User: The target is a MarR family transcriptional regulator from Alteromonadales.

Target sequence: MNIKNIHTILNIIIDFKLTTTEISIFQDALLLSQSRNDFSLNRHHLRFKSGEVTQQAISKSISNLEKKGLLIQIGKHGNQIQHKLCEGVFNVQ

Starting nanobody, numbered sequentially like the target: DVQLVESGGGLVQPGGSLRLSCAASESIIRFHNLAWYRQGPGEQRELVAVITLQGYVDYADSVKGRFTISRDNAKNMVYLLMSNLRPEDTAVYYCNRPWQSPWGQGTQVTVSS

Predicted starting complex, target first:
């Protein structure tokens, strides 16, 4: 990720008023998106320490990122909800 | 109780165009992200396009450059302009809040010579 992408990401965090939990999940989603366009955001894909955040808080934060338009739920594979980042949010041109 | 109504589907030749319409309540248009999904025969429903409340858009790779999603908040409408249609675009198209139940009846698009 180059410096331009970092500036864009910081502006998203500020402009969308992300909470600290939402920022952590957004960072993990950004990392997952580097290798694939769609991904699941289960606890094993997230870098929270054991006991740091409840599953309920994670689920609420994902829902808030969806409402804010940063995450798009695209469907399910088995029991796992699949997401992508909304590409229009990152469109530098 | 149905808050989203799809229309504008039909039979079209390959290379043709259609504009799908989604009439929604003011509360849905003003407060929710909106998306078009489609389901072909024997296939799973798939995301086609999304427009966020903030106006950002995203598309499935299979339709990028051919389809355009838009919304008109004054008319409480969401549109999907489909250009350069192909037989593989044949499906029932649904408008909804992203991946929310229940689904409407949809509108059939058939691309055939």
């Amino acid at each position: 990720m180059n410096i331009k992408n970092i500036h864009t990401i910081l502006n998203i965090i500020i402009d969308f008023k992300l909470t600290t939990t939402e920022i952590s999940i957004f960072q993990d989603a950004l990392l997952l998106s580097q290798s694939r366009n769609d991904f699941s955001l289960n606890r094993h894909h997230l870098r929270f320490k054991s006991g740091e955040v409840t599953q309920q808080a994670i689920s609420k934060s994902i829902s808030n990122l969806e409402k804010k338009g940063l995450l798009i739920q695209i469907g399910k594979h088995g029991n796992q909800i699949q997401h992508k980042l909304c590409e229009g949010v990152f469109n530098v041109q | 109780d149905v808050q989203l109504v799809e229309s504008g589907g039909g039979l079209v030749q390959p290379g043709g165009s259609l504009r799908l319409s989604c009439a929604a309540s003011e509360s849905i248009i003003r407060f929710h992200n909106l998306a078009w999904y489609r389901q072909g025969p024997g296939e799973q429903r798939e995301l086609v396009a999304v427009i966020t409340l903030q106006g950002y858009v995203d598309y499935a790779d299979s339709v990028k450059g051919r389809f355009t999603i838009s919304r008109d908040n004054a008319k409480n409408m969401v549109y999907l302009l489909m250009s350069n249609l192909r037989p593989e675009d044949t499906a029932v198209y649904y408008c909804n809040r992203p991946w929310q139940s229940p689904w409407g009846q949809g509108t059939q698009v058939t691309v055939s010579s």

All structures and binding effects here are computational predictions, not measurements.

Does arginine in place of the nanobody's Tyr56 weaken binding?

Expert: Yes, binding is predicted to weaken. In CDR2, Tyr56 rests against the target's Phe16, Gly88 and Val89, and with arginine no reliable pose emerges. That largely nonpolar patch probably suits a ring better than a flexible, charged chain.

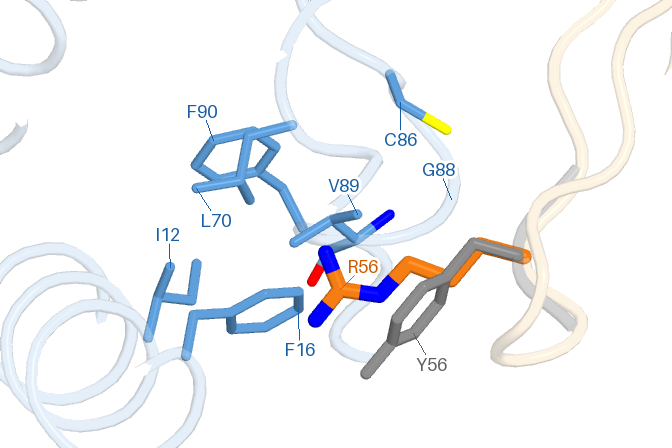
Arginine in place of Tyr56, overlaid on the earlier pose near the target's Phe16 and Val89, with the old side chain gray, the new orange and target residues blue. These views use one predicted model apiece and draw its polar contacts as dashes; the text follows the consensus of the predictions, so the two can differ.

User: Would isoleucine in place of Val57 and glutamine in place of Asp58 make binding worse or better?

Expert: Worse, by prediction, and the pose becomes uncertain. Val57 makes a backbone hydrogen bond with the target's Gly88, while Asp58 forms a salt bridge with its Lys84. Neutral glutamine cannot keep that bridge, though either mutation could be responsible.

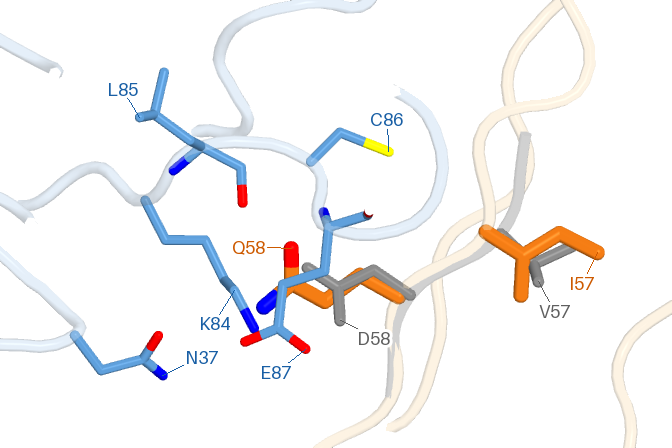
Isoleucine 57 and glutamine 58, overlaid on the earlier pose near the target's Lys84 and Glu87.

User: How do histidines in place of Gln54 and Asp58 change affinity?

Expert: They probably lower it, with no dependable pose. Gln54's hydrogen bond to the backbone of the target's Lys68 is at risk, and position 58 again loses its negative charge. The two effects cannot be separated.

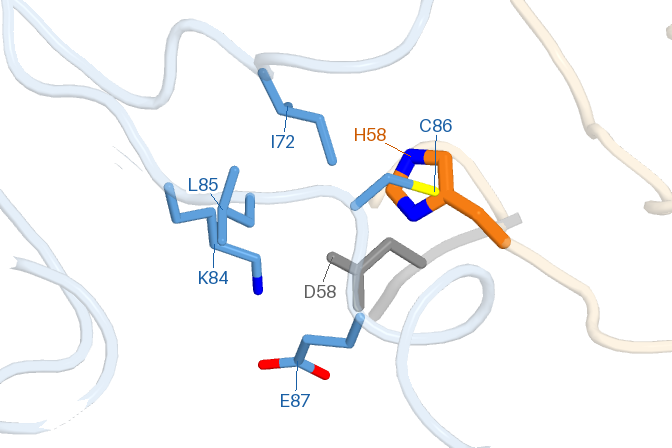
Histidine in place of Asp58, near the target's Lys84 and Glu87.

User: Do isoleucine in place of Val57 and alanine in place of Trp99 weaken binding?

Expert: Yes, the prediction is weaker, with an unresolved pose. Trp99 in CDR3 lies across the target's strand at Gln73, Ile74 and Gly75. Alanine's methyl group cannot cover that surface, although isoleucine may share the blame.

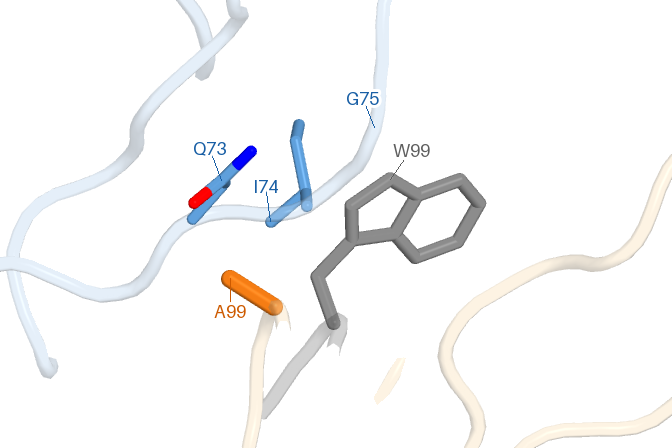
Alanine in place of Trp99, overlaid on the earlier pose beside the target's Gln73, Ile74 and Gly75.

User: Would aspartate in place of Asn33 and phenylalanine in place of Tyr56 hurt or help?

Expert: They are expected to hurt, leaving the placement uncertain. Asn33 in CDR1 hydrogen-bonds to the backbone of the target's Glu66, probably as a donor, a role aspartate cannot fill. Phenylalanine keeps the ring but drops the hydroxyl, which might also matter.

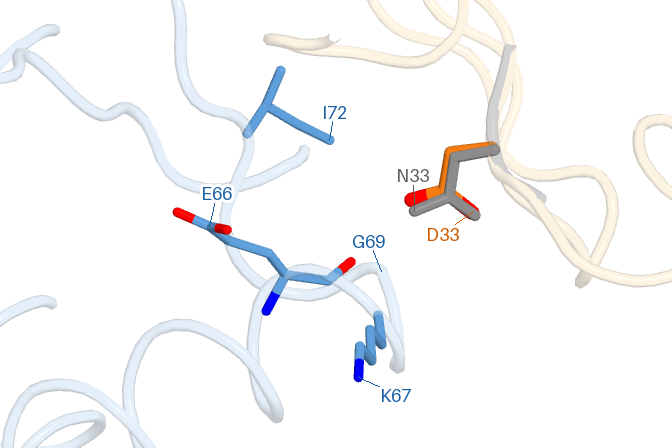
Aspartate in place of Asn33, overlaid on the earlier pose near the target's Glu66 and Lys67.

User: What does lysine in place of Pro98 do to affinity?

Expert: It probably raises it, and this becomes the reference. Proline only grazes the target's Gln73, whereas lysine lies against it. The binder's Trp99 gains a backbone hydrogen bond to Gln73, and framework Leu47 engages the target's Ile72 and Ile74. Removing proline's constraint may let CDR3 settle along this strand.

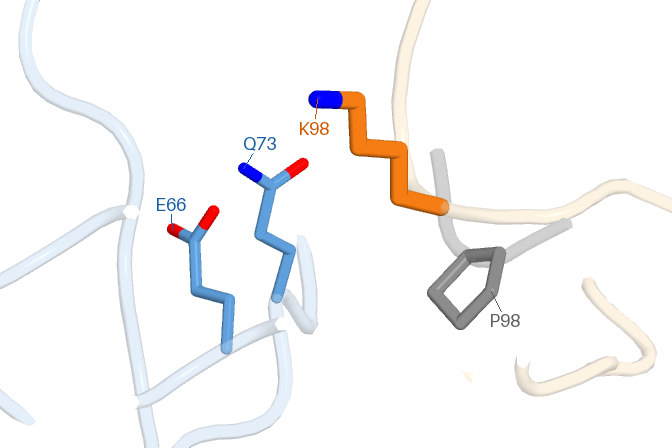
Lysine in place of Pro98, with the target's Glu66 and Gln73.

User: Does threonine in place of Val57 weaken binding?

Expert: No, predicted binding is about the same, so the reference stays. The similarly shaped threonine keeps the bond to the target's Gly88, which uses only backbone atoms. The binder's Tyr37 gains contact with the target's Ile74, without evident benefit.

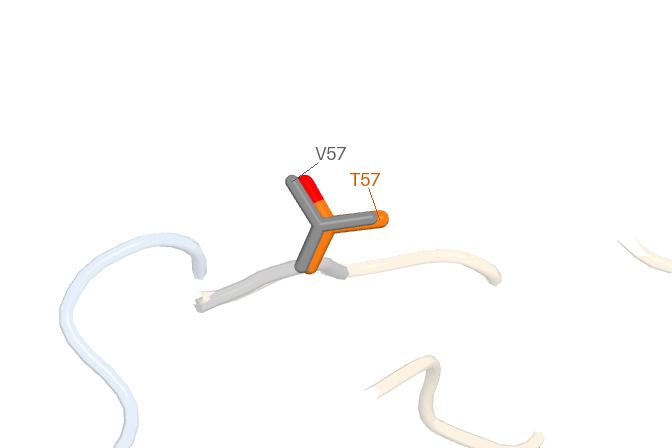
Threonine in place of Val57, with no target residue close enough to draw.

User: Would aspartate in place of Trp99 be worse or better?

Expert: Far worse in the predictions, with no trustworthy pose. In the reference, Trp99 covers the target's Gln73 through Lys76, plus Ile81. A small, charged group is probably a poor substitute for that broad ring.

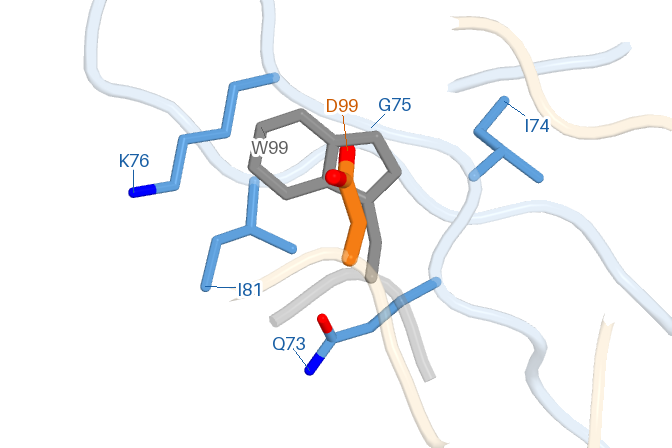
Aspartate in place of Trp99, beside the target's Gln73 through Lys76 and Ile81.

User: How is affinity affected by lysine in place of Tyr56, methionine in place of Val57 and glutamine in place of Trp99?

Expert: It probably falls sharply, and the pose is uncertain. The rings facing the target's Phe16 and Ile74 both give way to flexible, polar chains. That fits the earlier losses, though no mutation is isolated here.

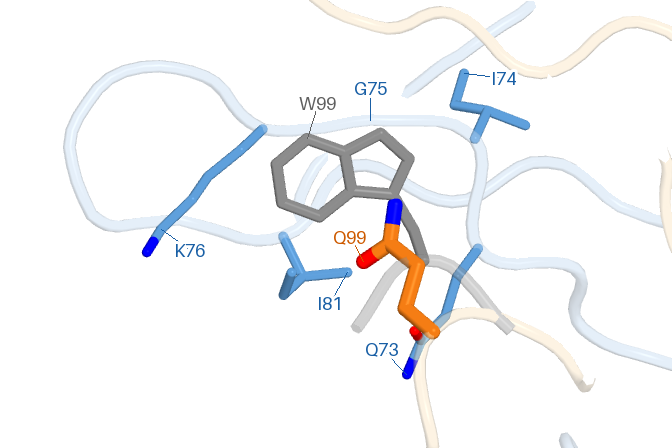
Glutamine in place of Trp99, overlaid on the earlier pose near the target's Ile74 and Ile81.

User: Do lysine in place of Gln54 and threonine in place of Val57 weaken binding?

Expert: No, they are predicted to strengthen it, and both enter the reference. Gln54 by now only brushes the target's Lys68, whereas lysine leans on its Phe16, perhaps through the chain's hydrocarbon portion. Threonine keeps its backbone bond and changes little alone, so lysine probably supplies the gain.

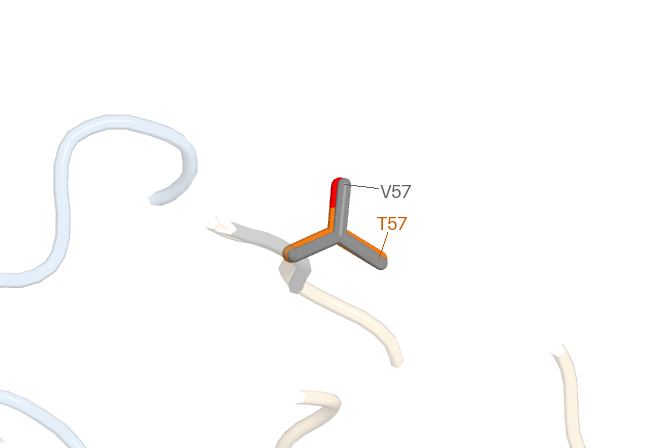
Threonine in place of Val57, with no target residue near enough to show.

User: Would arginine in place of Leu53, glutamate in place of Gln100 and aspartate in place of Ser101 hurt or help?

Expert: They are computed to help, and all three join the reference. Gln100 hardly meets the target's Gln73, but glutamate hydrogen-bonds to it through side chain and backbone and reaches Ile81, despite the target's like-charged Glu66 nearby. Arg53 only skims the target's Lys67 and Lys68, and Asp101 makes no lasting contact. Some contacts with the target's Ile74 and Lys84 disappear. Glutamate is a plausible contributor, but is not tested alone.

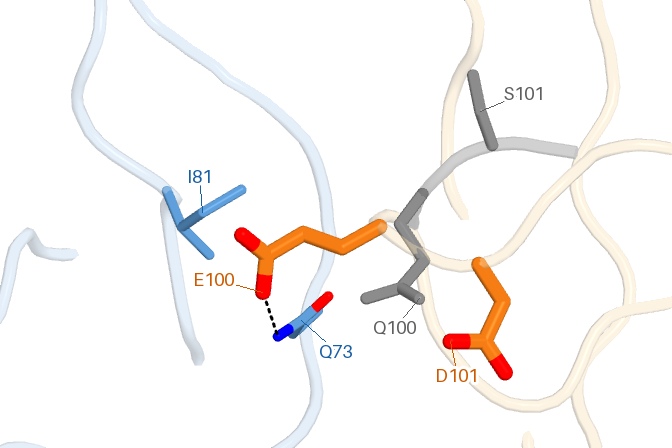
Glutamate 100 and aspartate 101, with the target's Gln73 and Ile81.

User: How does affinity respond to tyrosine in place of Val50, histidine in place of Arg53 and asparagine in place of Asp58?

Expert: It probably drops. Tyrosine keeps valine's contact with the target's Ile72 and adds Cys86, while histidine stays peripheral. Asparagine retains the hydrogen bond to the backbone of the target's Glu87 but loses the Lys84 salt bridge, and the binder's Lys54 leaves Phe16. Those losses may outweigh the added packing.

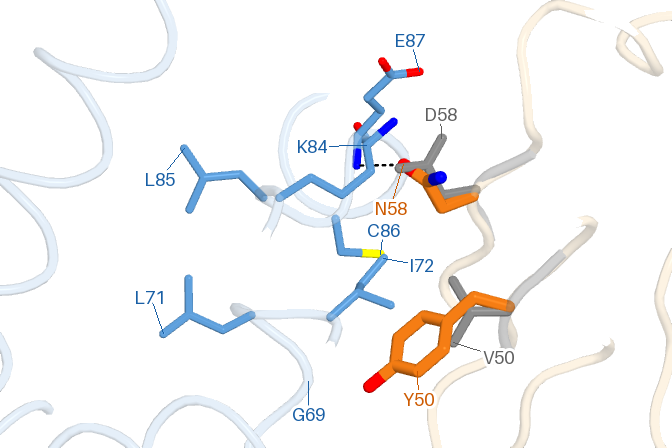
Tyrosine 50 and asparagine 58, near the target's Ile72, Lys84 and Cys86.

User: Is binding weaker with aspartate in place of Asn33, glutamine in place of Arg53 and proline in place of Tyr56?

Expert: Yes, far weaker as modelled, with no reliable pose. Asn33 now bonds to the backbones of the target's Glu66 and Lys67, which aspartate probably cannot do. Proline removes the aromatic ring and may distort CDR2. Arg53 has little contact to lose, but individual effects remain unknown.

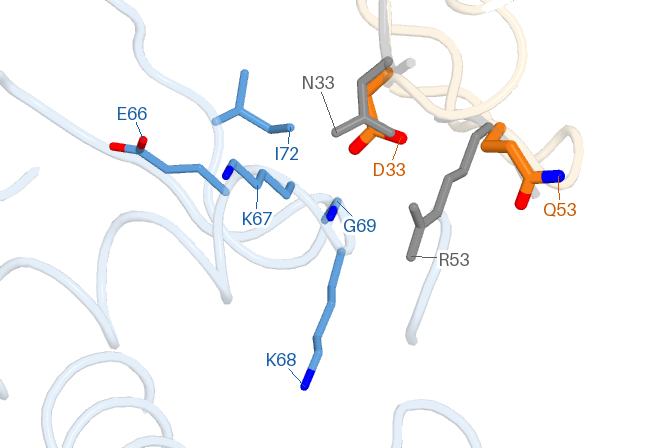
Aspartate 33 and glutamine 53, overlaid on the earlier pose near the target's Glu66, Lys67 and Lys68.

User: Would proline in place of Lys98 and serine in place of Asp101 be worse or better?

Expert: Worse, by prediction. Proline loses hold of the target's Gln73, and the binder's Tyr37 and the backbone of Trp99 lose their bonds to it, although Trp99 forms another. Position 101 stays out of contact, so the lysine's removal is the likelier cause.

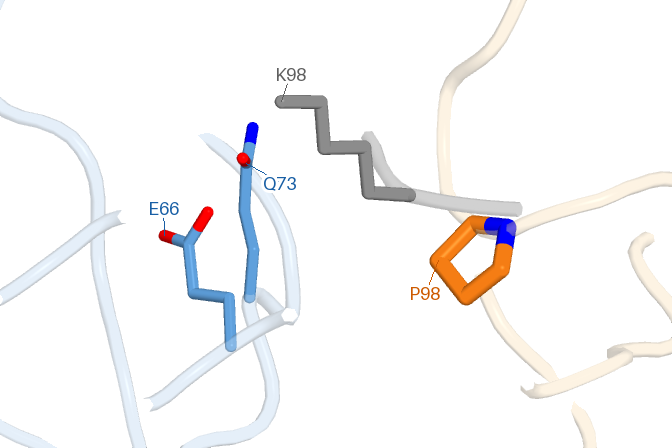
Proline in place of Lys98, with the target's Glu66 and Gln73.

User: How do histidine in place of Asn33 and arginine in place of Lys54 change affinity?

Expert: They probably lower it greatly. Histidine keeps the bond to the backbone of the target's Glu66 but loses the one to Lys67. Arginine stays on the target's Phe16 and adds a salt bridge with Asp15. These contacts do not explain so large a drop.

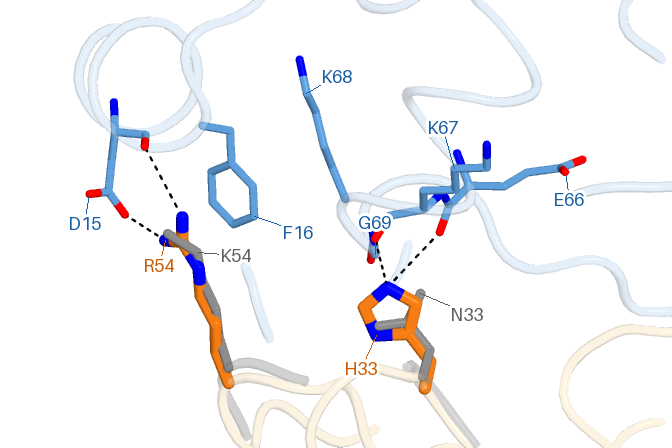
Histidine 33 and arginine 54, near the target's Asp15, Phe16, Glu66 and Lys67.

User: Do phenylalanine in place of Tyr59, threonine in place of Lys98 and serine in place of Glu100 weaken binding?

Expert: Yes, weaker binding is expected. Position 59 only grazes the target's Lys84 either way. The shorter residues at 98 and 100 let go of the target's Gln73, and Trp99's backbone bond to it disappears, suggesting that reach matters here.

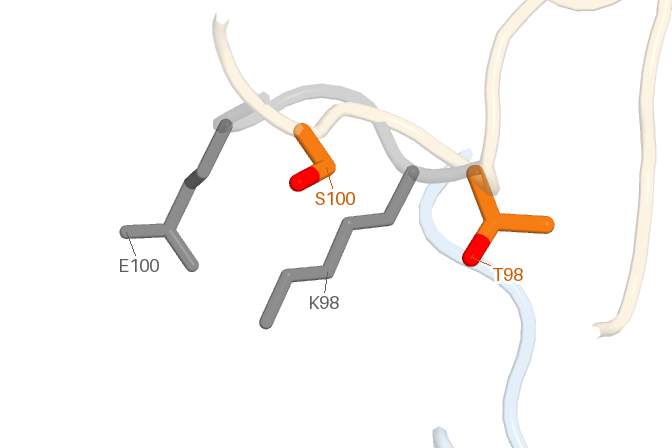
Threonine 98 and serine 100, with the old binder overlaid on the new pose and no target residue close enough to draw.

User: Which design comes out best overall?

Expert: The reference carrying Arg53, Lys54, Thr57, Lys98, Glu100 and Asp101. It is predicted to bind far better than the starting nanobody, with a confidently modelled interface.

Its sequence: DVQLVESGGGLVQPGGSLRLSCAASESIIRFHNLAWYRQGPGEQRELVAVITRKGYTDYADSVKGRFTISRDNAKNMVYLLMSNLRPEDTAVYYCNRKWEDPWGQGTQVTVSS

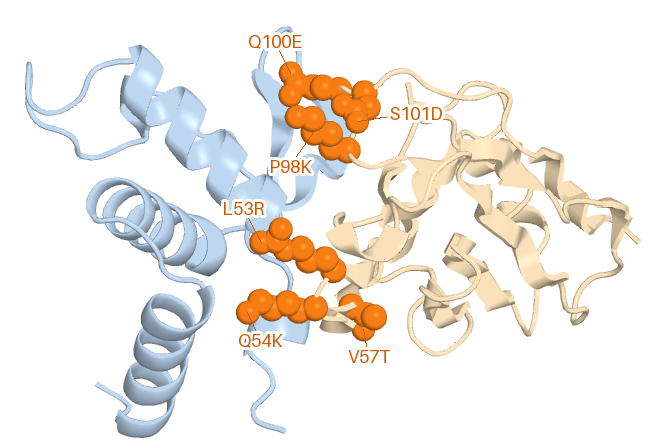
The final complex, with the target pale blue, the binder pale orange and side chains that differ from the start as orange spheres.

User: What does this target want from a binder?

Expert: The predictions favor aromatic anchors: Tyr56 on the target's Phe16, Gly88 and Val89, and Trp99 along its Gln73 to Gly75 strand. They also favor long polar side chains, Lys98 and Glu100, around the target's Gln73, and Lys54 against its Phe16.

The supporting positions, with less direct evidence, are Asn33 as a compact hydrogen-bond donor to the target's Glu66 and Lys67 backbones, and a negative Asp58 facing its Lys84. The binder's Leu47 and Val50 provide nonpolar contact with the target's Ile72, and framework Lys64 pairs with its Glu87. Position 57 binds through its backbone and accepts valine or threonine.

The predictions argue against replacing either anchor with a small or charged residue, neutralizing Asp58, changing Asn33, or putting proline or short side chains at 98 or a short one at 100, although much of that evidence comes from combined mutations.